Changing a minibinder against a cupin protein

The target was a cupin domain-containing protein from an Actinomycetes bacterium: MGYRRTTLSELPSQPTDLVEAGWKPVRHHFGIEAFGVNGYVANAAGQLVIEEHAEGEGGFQELYVVLAGVARFTVDGDSFDAPAGTLVYVDPETERVAWANEPGTAVLAVGAVEGQAFAVSDWESGRLEQGTSDDPRT

The starting binder had 66 residues: MTFEEAAGADPASRRELIEEVRGMNRREIARVIYRRLRKHGFSSFEIFSIDERPYIERIIEEVRAQ

In silico complex, binder last:
Amino acid sequence: MGYRRTTLSELPSQPTDLVEAGWKPVRHHFGIEAFGVNGYVANAAGQLVIEEHAEGEGGFQELYVVLAGVARFTVDGDSFDAPAGTLVYVDPETERVAWANEPGTAVLAVGAVEGQAFAVSDWESGRLEQGTSDDPRT
Amino acid sequence: MTFEEAAGADPASRRELIEEVRGMNRREIARVIYRRLRKHGFSSFEIFSIDERPYIERIIEEVRAQ
């Protein structure tokens, strides 16, 4: 079979200290090595879904896609609400951060470096936990 | 390059990291560490896959020992 499918909600969240939302390791799940992609799903209003940062050192152009709910973005000091269907393009050097306005807010991030093939880092492989088995799900 | 080397594991860099993160909470420390990783060309698409948690706990312990 030349395809696989899932939903962000079905993917087990991976632990991280960078955001409060559940990190959904889309790229790792599918074994994508050609471009960058991550998902984030909030389980409560007010959760950080995109940590405050820029990508200037690595040169990543990033597109954020709000898949569900409403995210509040601050990009280059400008704040706005981004309901499902919103696309937010961010230049590499531009600071960005986002929070969930409601539970279930889901954001996909896609990125690459202009003119450069994406490469998986040497120390990444084999590092993911087997999902969050200690995550209370009730 | 290892995660710890990128995050400043040699003695002088470790001391600088400890001083930079003094008084920070766990998430703030994570941001500092990932900012250092980004200087070596790592991206947000790779950063979330590193085993940051044991390293962050070690940094916190070292700050407390000062």
């Amino acid at each position: 079979m030349g395809y696989r499918r899932t939903t962000l909600s079905e993917l087990p969240s991976q632990p991280t200290d960078l955001v409060e939302a559940g990190w959904k390791p889309v790229r790792h799940h599918f074994g994508i090595e050609a471009f960058g992609v991550n998902g984030y799903v909030a389980n409560a209003a007010g959760q950080l879904v995109i940590e405050e940062h820029a990508e200037g050192e690595g040169g990543f152009q990033e597109l954020y896609v709000v898949l569900a709910g409403v995210a509040r973005f601050t990009v280059d000091g400008d704040s706005f609400d981004a309901p499902a269907g919103t696309l937010v393009y961010v230049d590499p050097e531009t600071e960005r951060v986002a929070w969930a306005n409601e539970p279930g807010t889901a954001v996909l991030a896609v990125g690459a470096v202009e003119g450069q093939a994406f490469a998986v880092s040497d120390w990444e492989s084999g590092r993911l936990e087997q999902g969050t088995s200690d995550d209370p799900r009730t | 390059m290892t995660f710890e080397e990128a995050a400043g594991a040699d003695p002088a860099s470790r001391r600088e990291l400890i001083e930079e993160v003094r008084g920070m909470n766990r998430r703030e420390i994570a941001r500092v560490i990932y900012r250092r990783l980004r200087k070596h060309g790592f991206s947000s698409f790779e950063i979330f896959s590193i085993d940051e948690r044991p390293y962050i706990e070690r940094i916190i312990e070292e700050v407390r020992a000062q």

The site combined target strands around Gly36, Glu62 and Val110 with loops bearing Asp17, Leu18, Glu51 and Trp123. Two binder helices and their connecting loop supplied most contacts. All structures and binding changes here were computed, not measured. Each design added mutations to the template, meaning the best binder so far.

Design 1. R26F, F45V, S49T and E52I replaced residues touching, respectively, the target's Asp17, a pocket including Val37, Phe60 and Val110, Glu124, and Thr16. The predicted interface was far worse than the template's. No reliable pose emerged. Losing a salt bridge, hydrogen bonds and a pocket-filling ring could all have contributed.

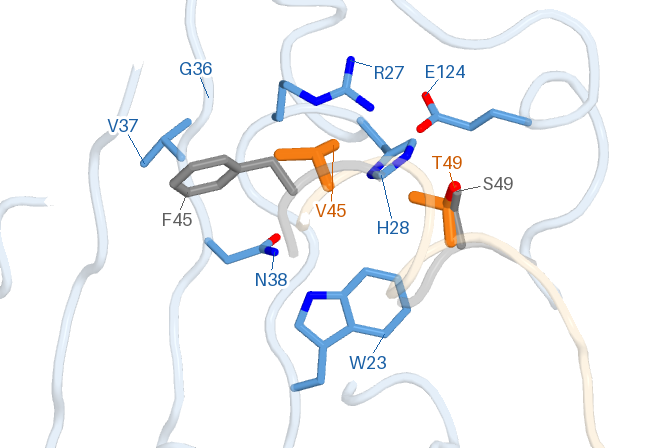
F45V and S49T overlaid on the template's pose near target Val37 and Glu124, with old side chains gray, new ones orange and target residues blue. Dashes in these pictures mark polar contacts in a single prediction; a bond that most other predictions lack is treated as absent in the text.

Design 2. F3Y and I50G changed two residues resting against the target's Trp123. With these applied, contact was expected to weaken. The binder could not be placed with confidence. Glycine may have left a gap and loosened the loop, though tyrosine's added hydroxyl could also have mattered.

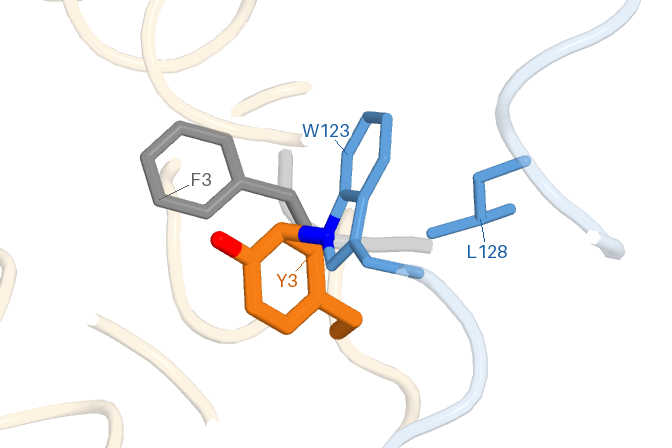
F3Y beside target Trp123 and Leu128.

Design 3. R27L, A30E, E46D and R53W altered contacts with the target's Leu48, Asp17, Ser121 and Pro15, respectively. The takeaway was a large predicted loss of binding. The pose was uncertain, but removing two arginines and adding a glutamate near the target's Asp17 plausibly suited this acidic surface poorly.

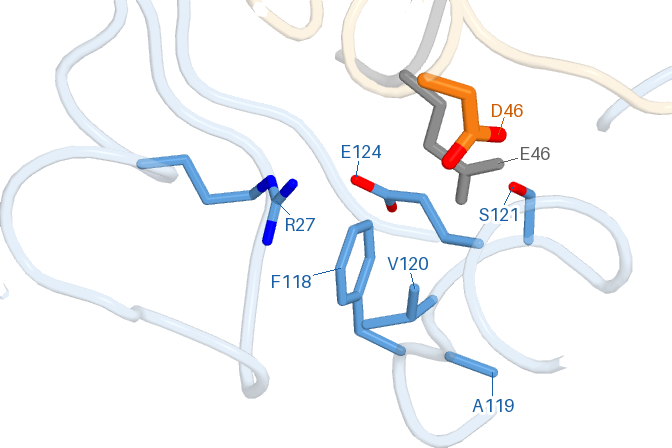
E46D near target Phe118, Ser121 and Glu124.

Design 4. R27K, A30M, F42V and S49N changed residues that lay against the target's Leu48, Asp17, Trp123 and Glu124, in that order. This binder was predicted to grip less well. Without a dependable pose, crowding by methionine and loss of the aromatic ring were only possible explanations.

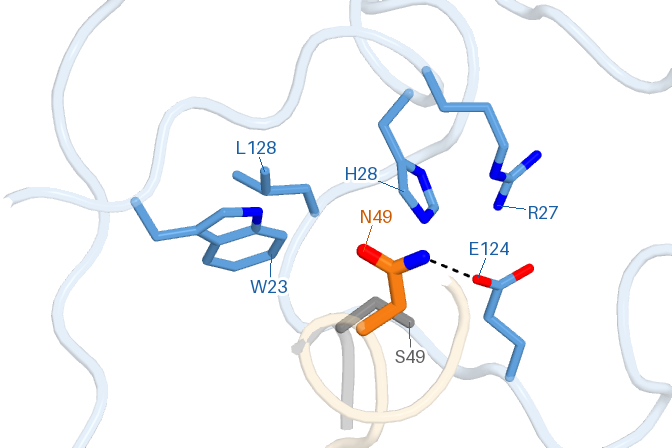
S49N near target Trp23, His28 and Glu124.

Design 5. R31N changed an arginine that only grazed the target's Leu18, Glu51 and Glu52, while F45M replaced the ring in the pocket. The modelled interface was worse than the template's, and its geometry was unresolved. Methionine is hydrophobic but flexible, so it may have filled the pocket less snugly. The lost positive charge could also have counted.

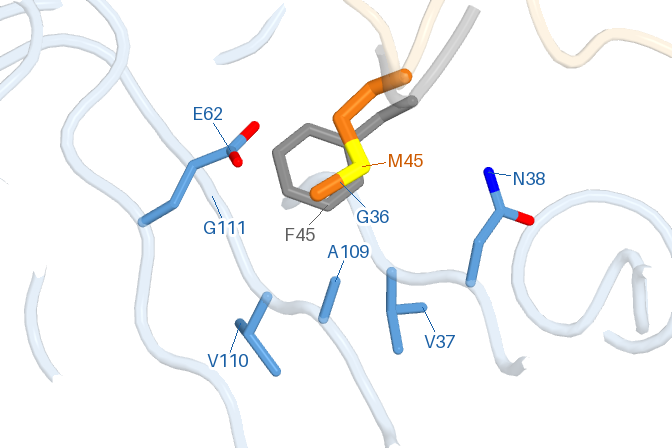
F45M among target Gly36, Val37, Glu62 and Val110.

Design 6. R38W, K39H, F42N and F45W replaced the salt bridge partner of the target's Glu51, a lysine brushing its Glu57, and the rings on its Trp123 and in its pocket. Predicted contact weakened sharply. No convincing pose was found. Tryptophan may have been too large for the pocket, and the salt bridge could no longer form.

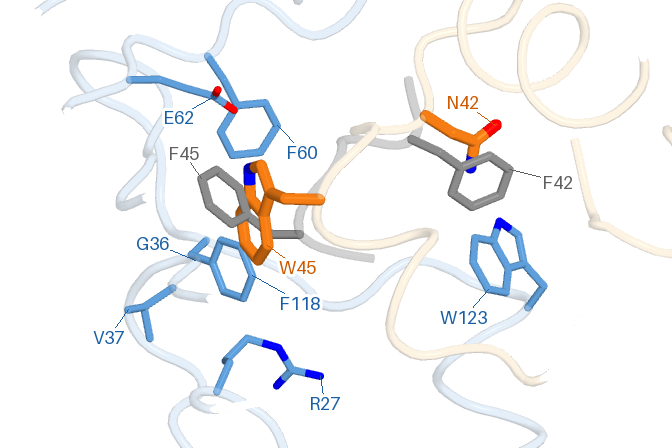
F45W and F42N near target Val37, Phe60 and Trp123.

Design 7. M1Q, R38K, E46Y and S49Y changed a residue skimming the target's Trp123 and others contacting its Glu51, Ser121 and Glu124. In the prediction, binding deteriorated greatly. The placement was too uncertain to show why, although two bulky tyrosines might have crowded the binding loop.

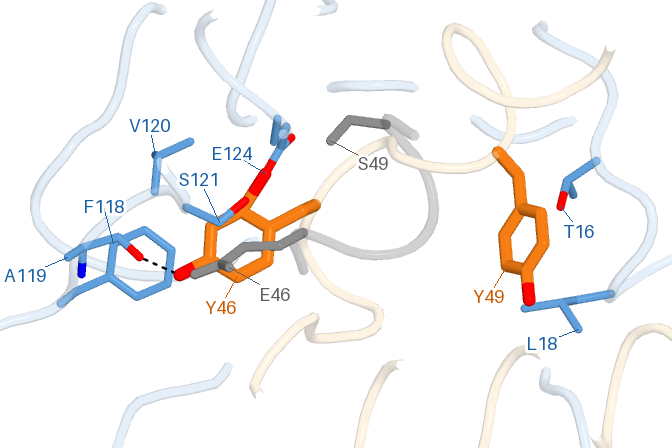
E46Y and S49Y near target Phe118, Ser121 and Glu124.

Design 8. I18V changed a residue with no steady contact, while Y34A, E46D and I50H changed those on the target's Leu18, Ser121 and Trp123. This binder was predicted to grip better and became the template. Ala34 and Asp46 kept their partners, whereas His50 only brushed the target. The binder's Arg53 gained packing on target Thr16 and a salt bridge to Asp17, so a smaller residue at 34 perhaps let it settle differently. E46D had also appeared in design 3, showing how little a group's outcome says about one member.

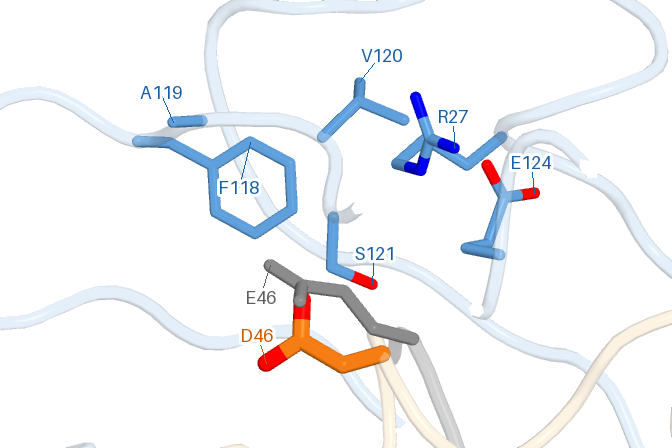
E46D beside target Val120, Ser121 and Glu124.

Design 9. E4A and E57S replaced glutamates without steady contacts. E52G removed one that hydrogen bonded to the target's Thr16 and lay on its Leu18 and Trp123, and Y55L removed a ring on its Leu128. The predicted interface was better than the template's, and all four were kept. The new residues made little contact. The binder's Arg53 reached target Gln14 but lost its salt bridge, and Ile60 met target Asp17. Arg26 and Asp46 of the binder each lost a packing contact. Shedding three negative charges may have eased repulsion from the acidic target.

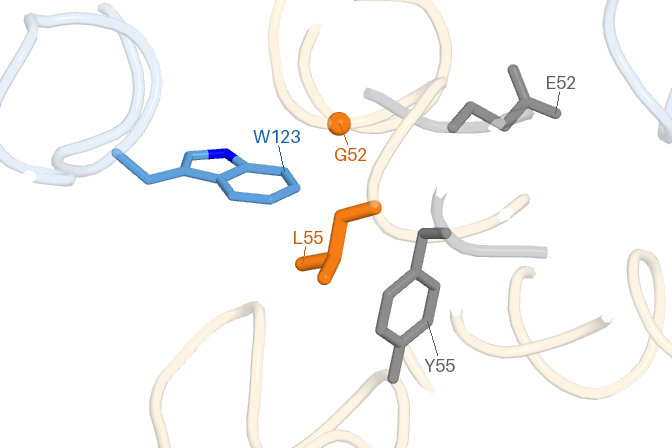
E52G and Y55L near target Trp123, with the earlier binder overlaid on the new pose.

Design 10. R26E and R27Q replaced arginines that formed salt bridges with the target's Asp17 and Glu20. S49N and S57A changed serines lightly touching its Trp23 and Asp17. Contact was expected to weaken greatly. Glu26 now put a negative charge beside target Asp17, and the other new residues made only glancing contacts. Trading two attractions for a repulsion was the likeliest cause.

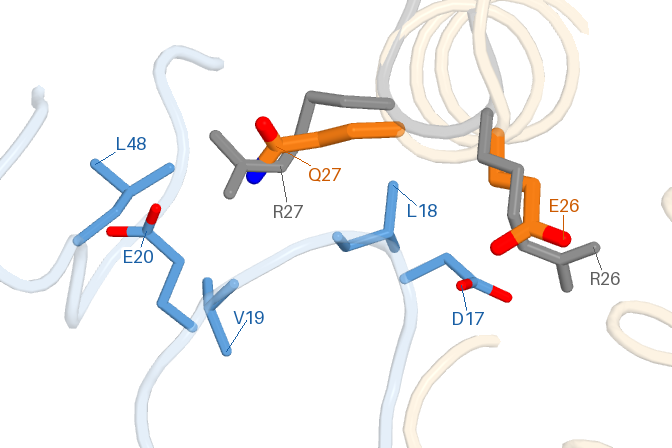
R26E and R27Q near target Asp17, Leu18 and Glu20.

Design 11. F45Q replaced the pocket ring, and F48Y added a hydroxyl to a ring nestled among the target's Leu18, Val19, Trp23 and Tyr40. The takeaway was much poorer predicted binding. The binder shifted, leaving Gln45 on target Trp99 and Tyr48 on target Leu48. Both rings' original sites probably disfavored the added polarity, though neither mutation was tested alone.

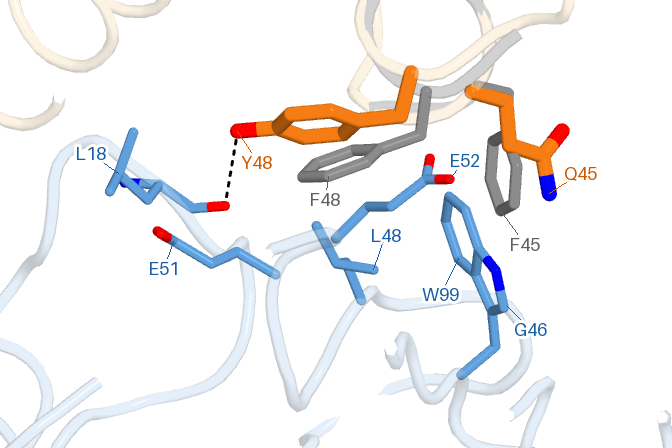
F45Q and F48Y near target Leu48 and Trp99, with the earlier binder overlaid on the new pose.

Design 12. S43Y enlarged a serine on the target's Phe60, and I60N changed an isoleucine on its Asp17. The modelled grip was far worse. Tyr43 reached target Gly36 and hydrogen bonded to Glu62, but the pose moved. The binder's Ser44 lost its hydrogen bonds to target His53 and Glu55, and Asn60 had no steady partner. The larger side chain apparently gained contacts at its neighbor's expense.

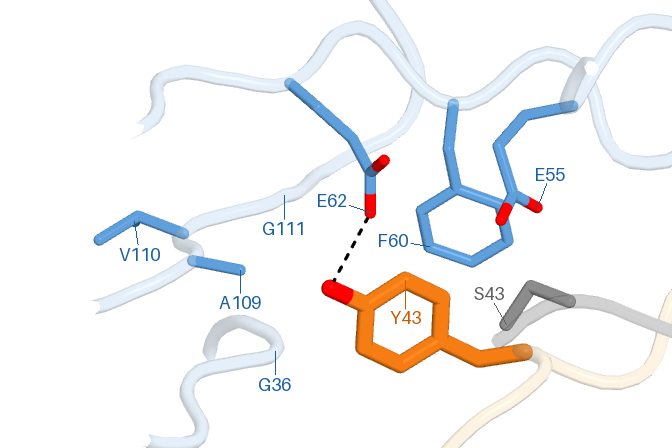
S43Y among target Gly36, Phe60 and Glu62.

Design 13. D10T and E61D changed residues without steady contacts, and D46E one that grazed the target's Ser121 and Trp123. F48P replaced the ring by the target's Trp23, at a residue whose backbone hydrogen bonded to its Asn38. The computed interface was far worse than the template's, with no trustworthy pose. Proline lacks both an aromatic ring and an amide hydrogen, making it the leading suspect.

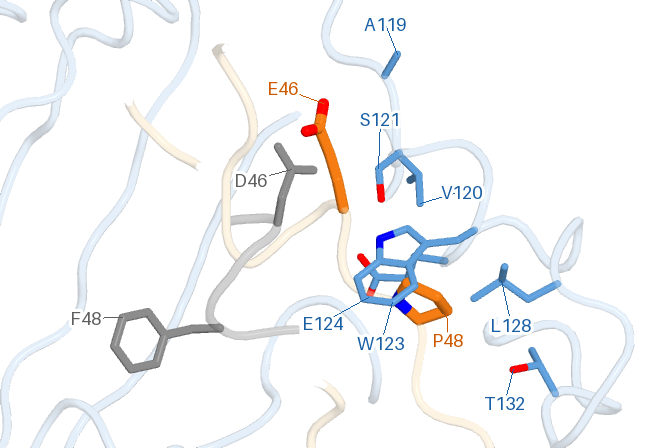
F48P and D46E overlaid on the template's pose near target Ser121, Trp123 and Glu124.

Design 14. R27M and R38K replaced arginines paired with the target's Glu20 and Glu51, while A34L and D51M changed residues on its Leu18 and Trp123. With these applied, contact was predicted to weaken. Leu34 additionally reached target Glu51, Met51 reached Glu124 and Arg137, and Lys38 paired with Glu55 instead. Met27 still touched target Glu20, but without a charge. The extra packing seemingly did not repay the loss of the original salt bridges.

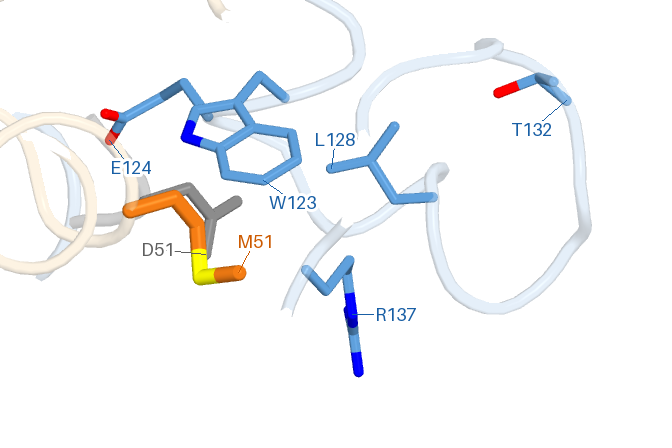
D51M near target Trp123, Glu124 and Arg137.

Design 15. R53Q replaced an arginine that hydrogen bonded to the target's Gln14 and Pro15 and lay against its Thr16 and Trp23. L55F enlarged a leucine with no steady contact. The takeaway was improved predicted binding, and both mutations entered the template. Gln53 hydrogen bonded to target Thr16 and stayed against Trp23, while Phe55 rested on Trp123. The new aromatic contact and a compact polar side chain could each have helped.

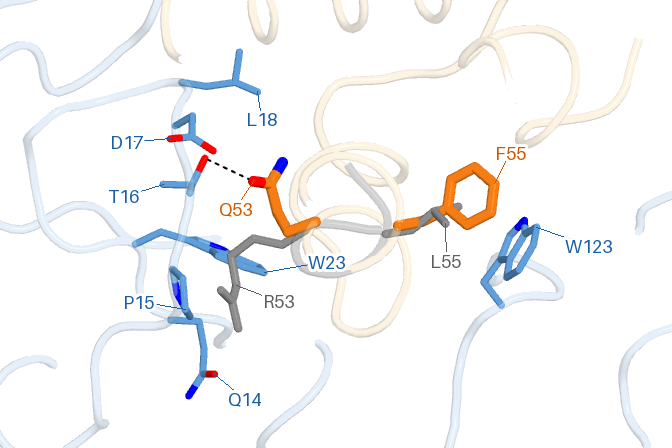
R53Q and L55F near target Thr16, Trp23 and Trp123.

Design 16. R38Y removed salt bridges to the target's Glu51 and Glu55, and F45S removed the pocket ring. D51G and Q53F changed residues on its Trp123 and Thr16. This binder was predicted to grip far less well, and no clear pose formed. Serine probably left the pocket underfilled, compounding the lost polar contacts.

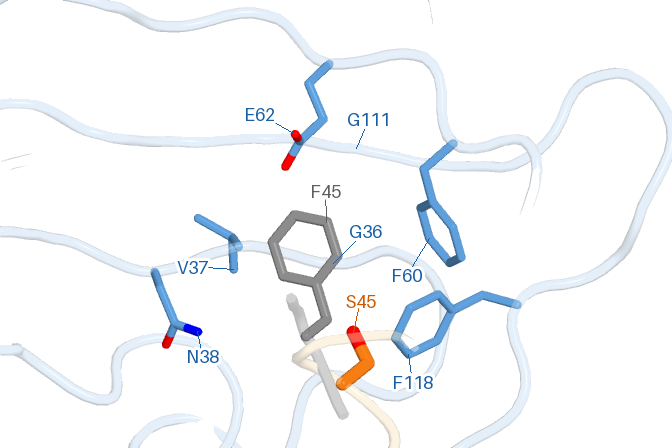
F45S overlaid on the template's pose among target Val37, Phe60 and Phe118.

Design 17. R26G and R31K changed arginines paired with the target's Asp17 and Glu52. F45A shrank the pocket residue, and Q53Y replaced the glutamine on its Thr16. The predicted interface was far worse than the template's. The binder shifted, both salt bridges vanished, and Ala45 touched only target Phe118. Tyr53 spread across target Pro15, Thr16, Leu18 and Trp23, which apparently could not compensate.

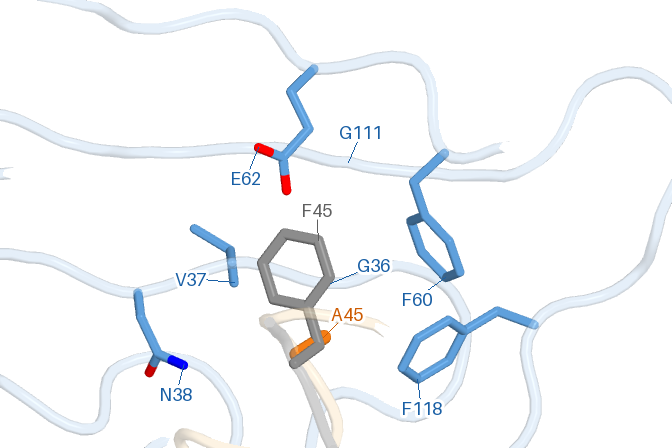
F45A near target Val37, Phe60 and Phe118.

Design 15 was the best overall, with a confidently modelled interface and far better predicted binding than the start. It carried E4A, I18V, Y34A, E46D, I50H, E52G, R53Q, Y55F and E57S.

Its sequence was: MTFAEAAGADPASRRELVEEVRGMNRREIARVIARRLRKHGFSSFDIFSHDGQPFISRIIEEVRAQ

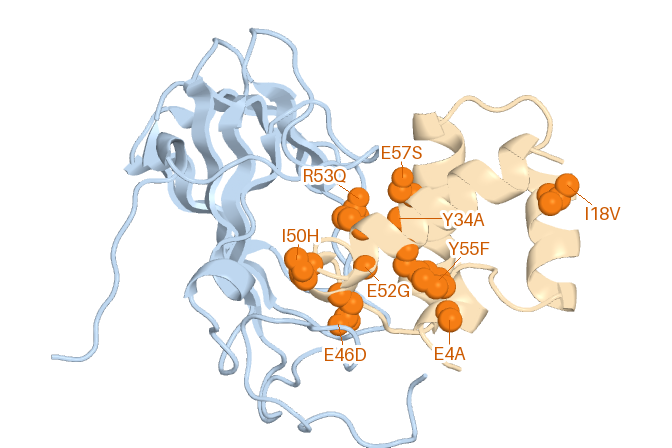
The final complex, with the target pale blue, the binder pale orange and side chains differing from the start as orange spheres.

The predictions favored two phenylalanine anchors on the binder: Phe45 in the target pocket lined by Val37, Phe60, Val110 and Phe118, and Phe48 against the target's Leu18, Val19, Trp23 and Tyr40. Every design that replaced either fared worse, though always with other mutations present. Nearby, they favored small serines at 43 and 44, the latter hydrogen bonding to target His53 and Glu55.

Around this core, the models favored binder arginines at 26, 27, 31 and 38, facing the target's Asp17, Glu20, Glu52 and Glu51 with Glu55, respectively. The best binder also had alanines at 30 and 34 over target Leu18, glutamine at 53 for Thr16, phenylalanines at 3 and 55 on Trp123, and fewer acidic residues. The predictions argued against negative charge near target Asp17, resizing the anchors or making them polar, and adding bulk that displaces the binding loop.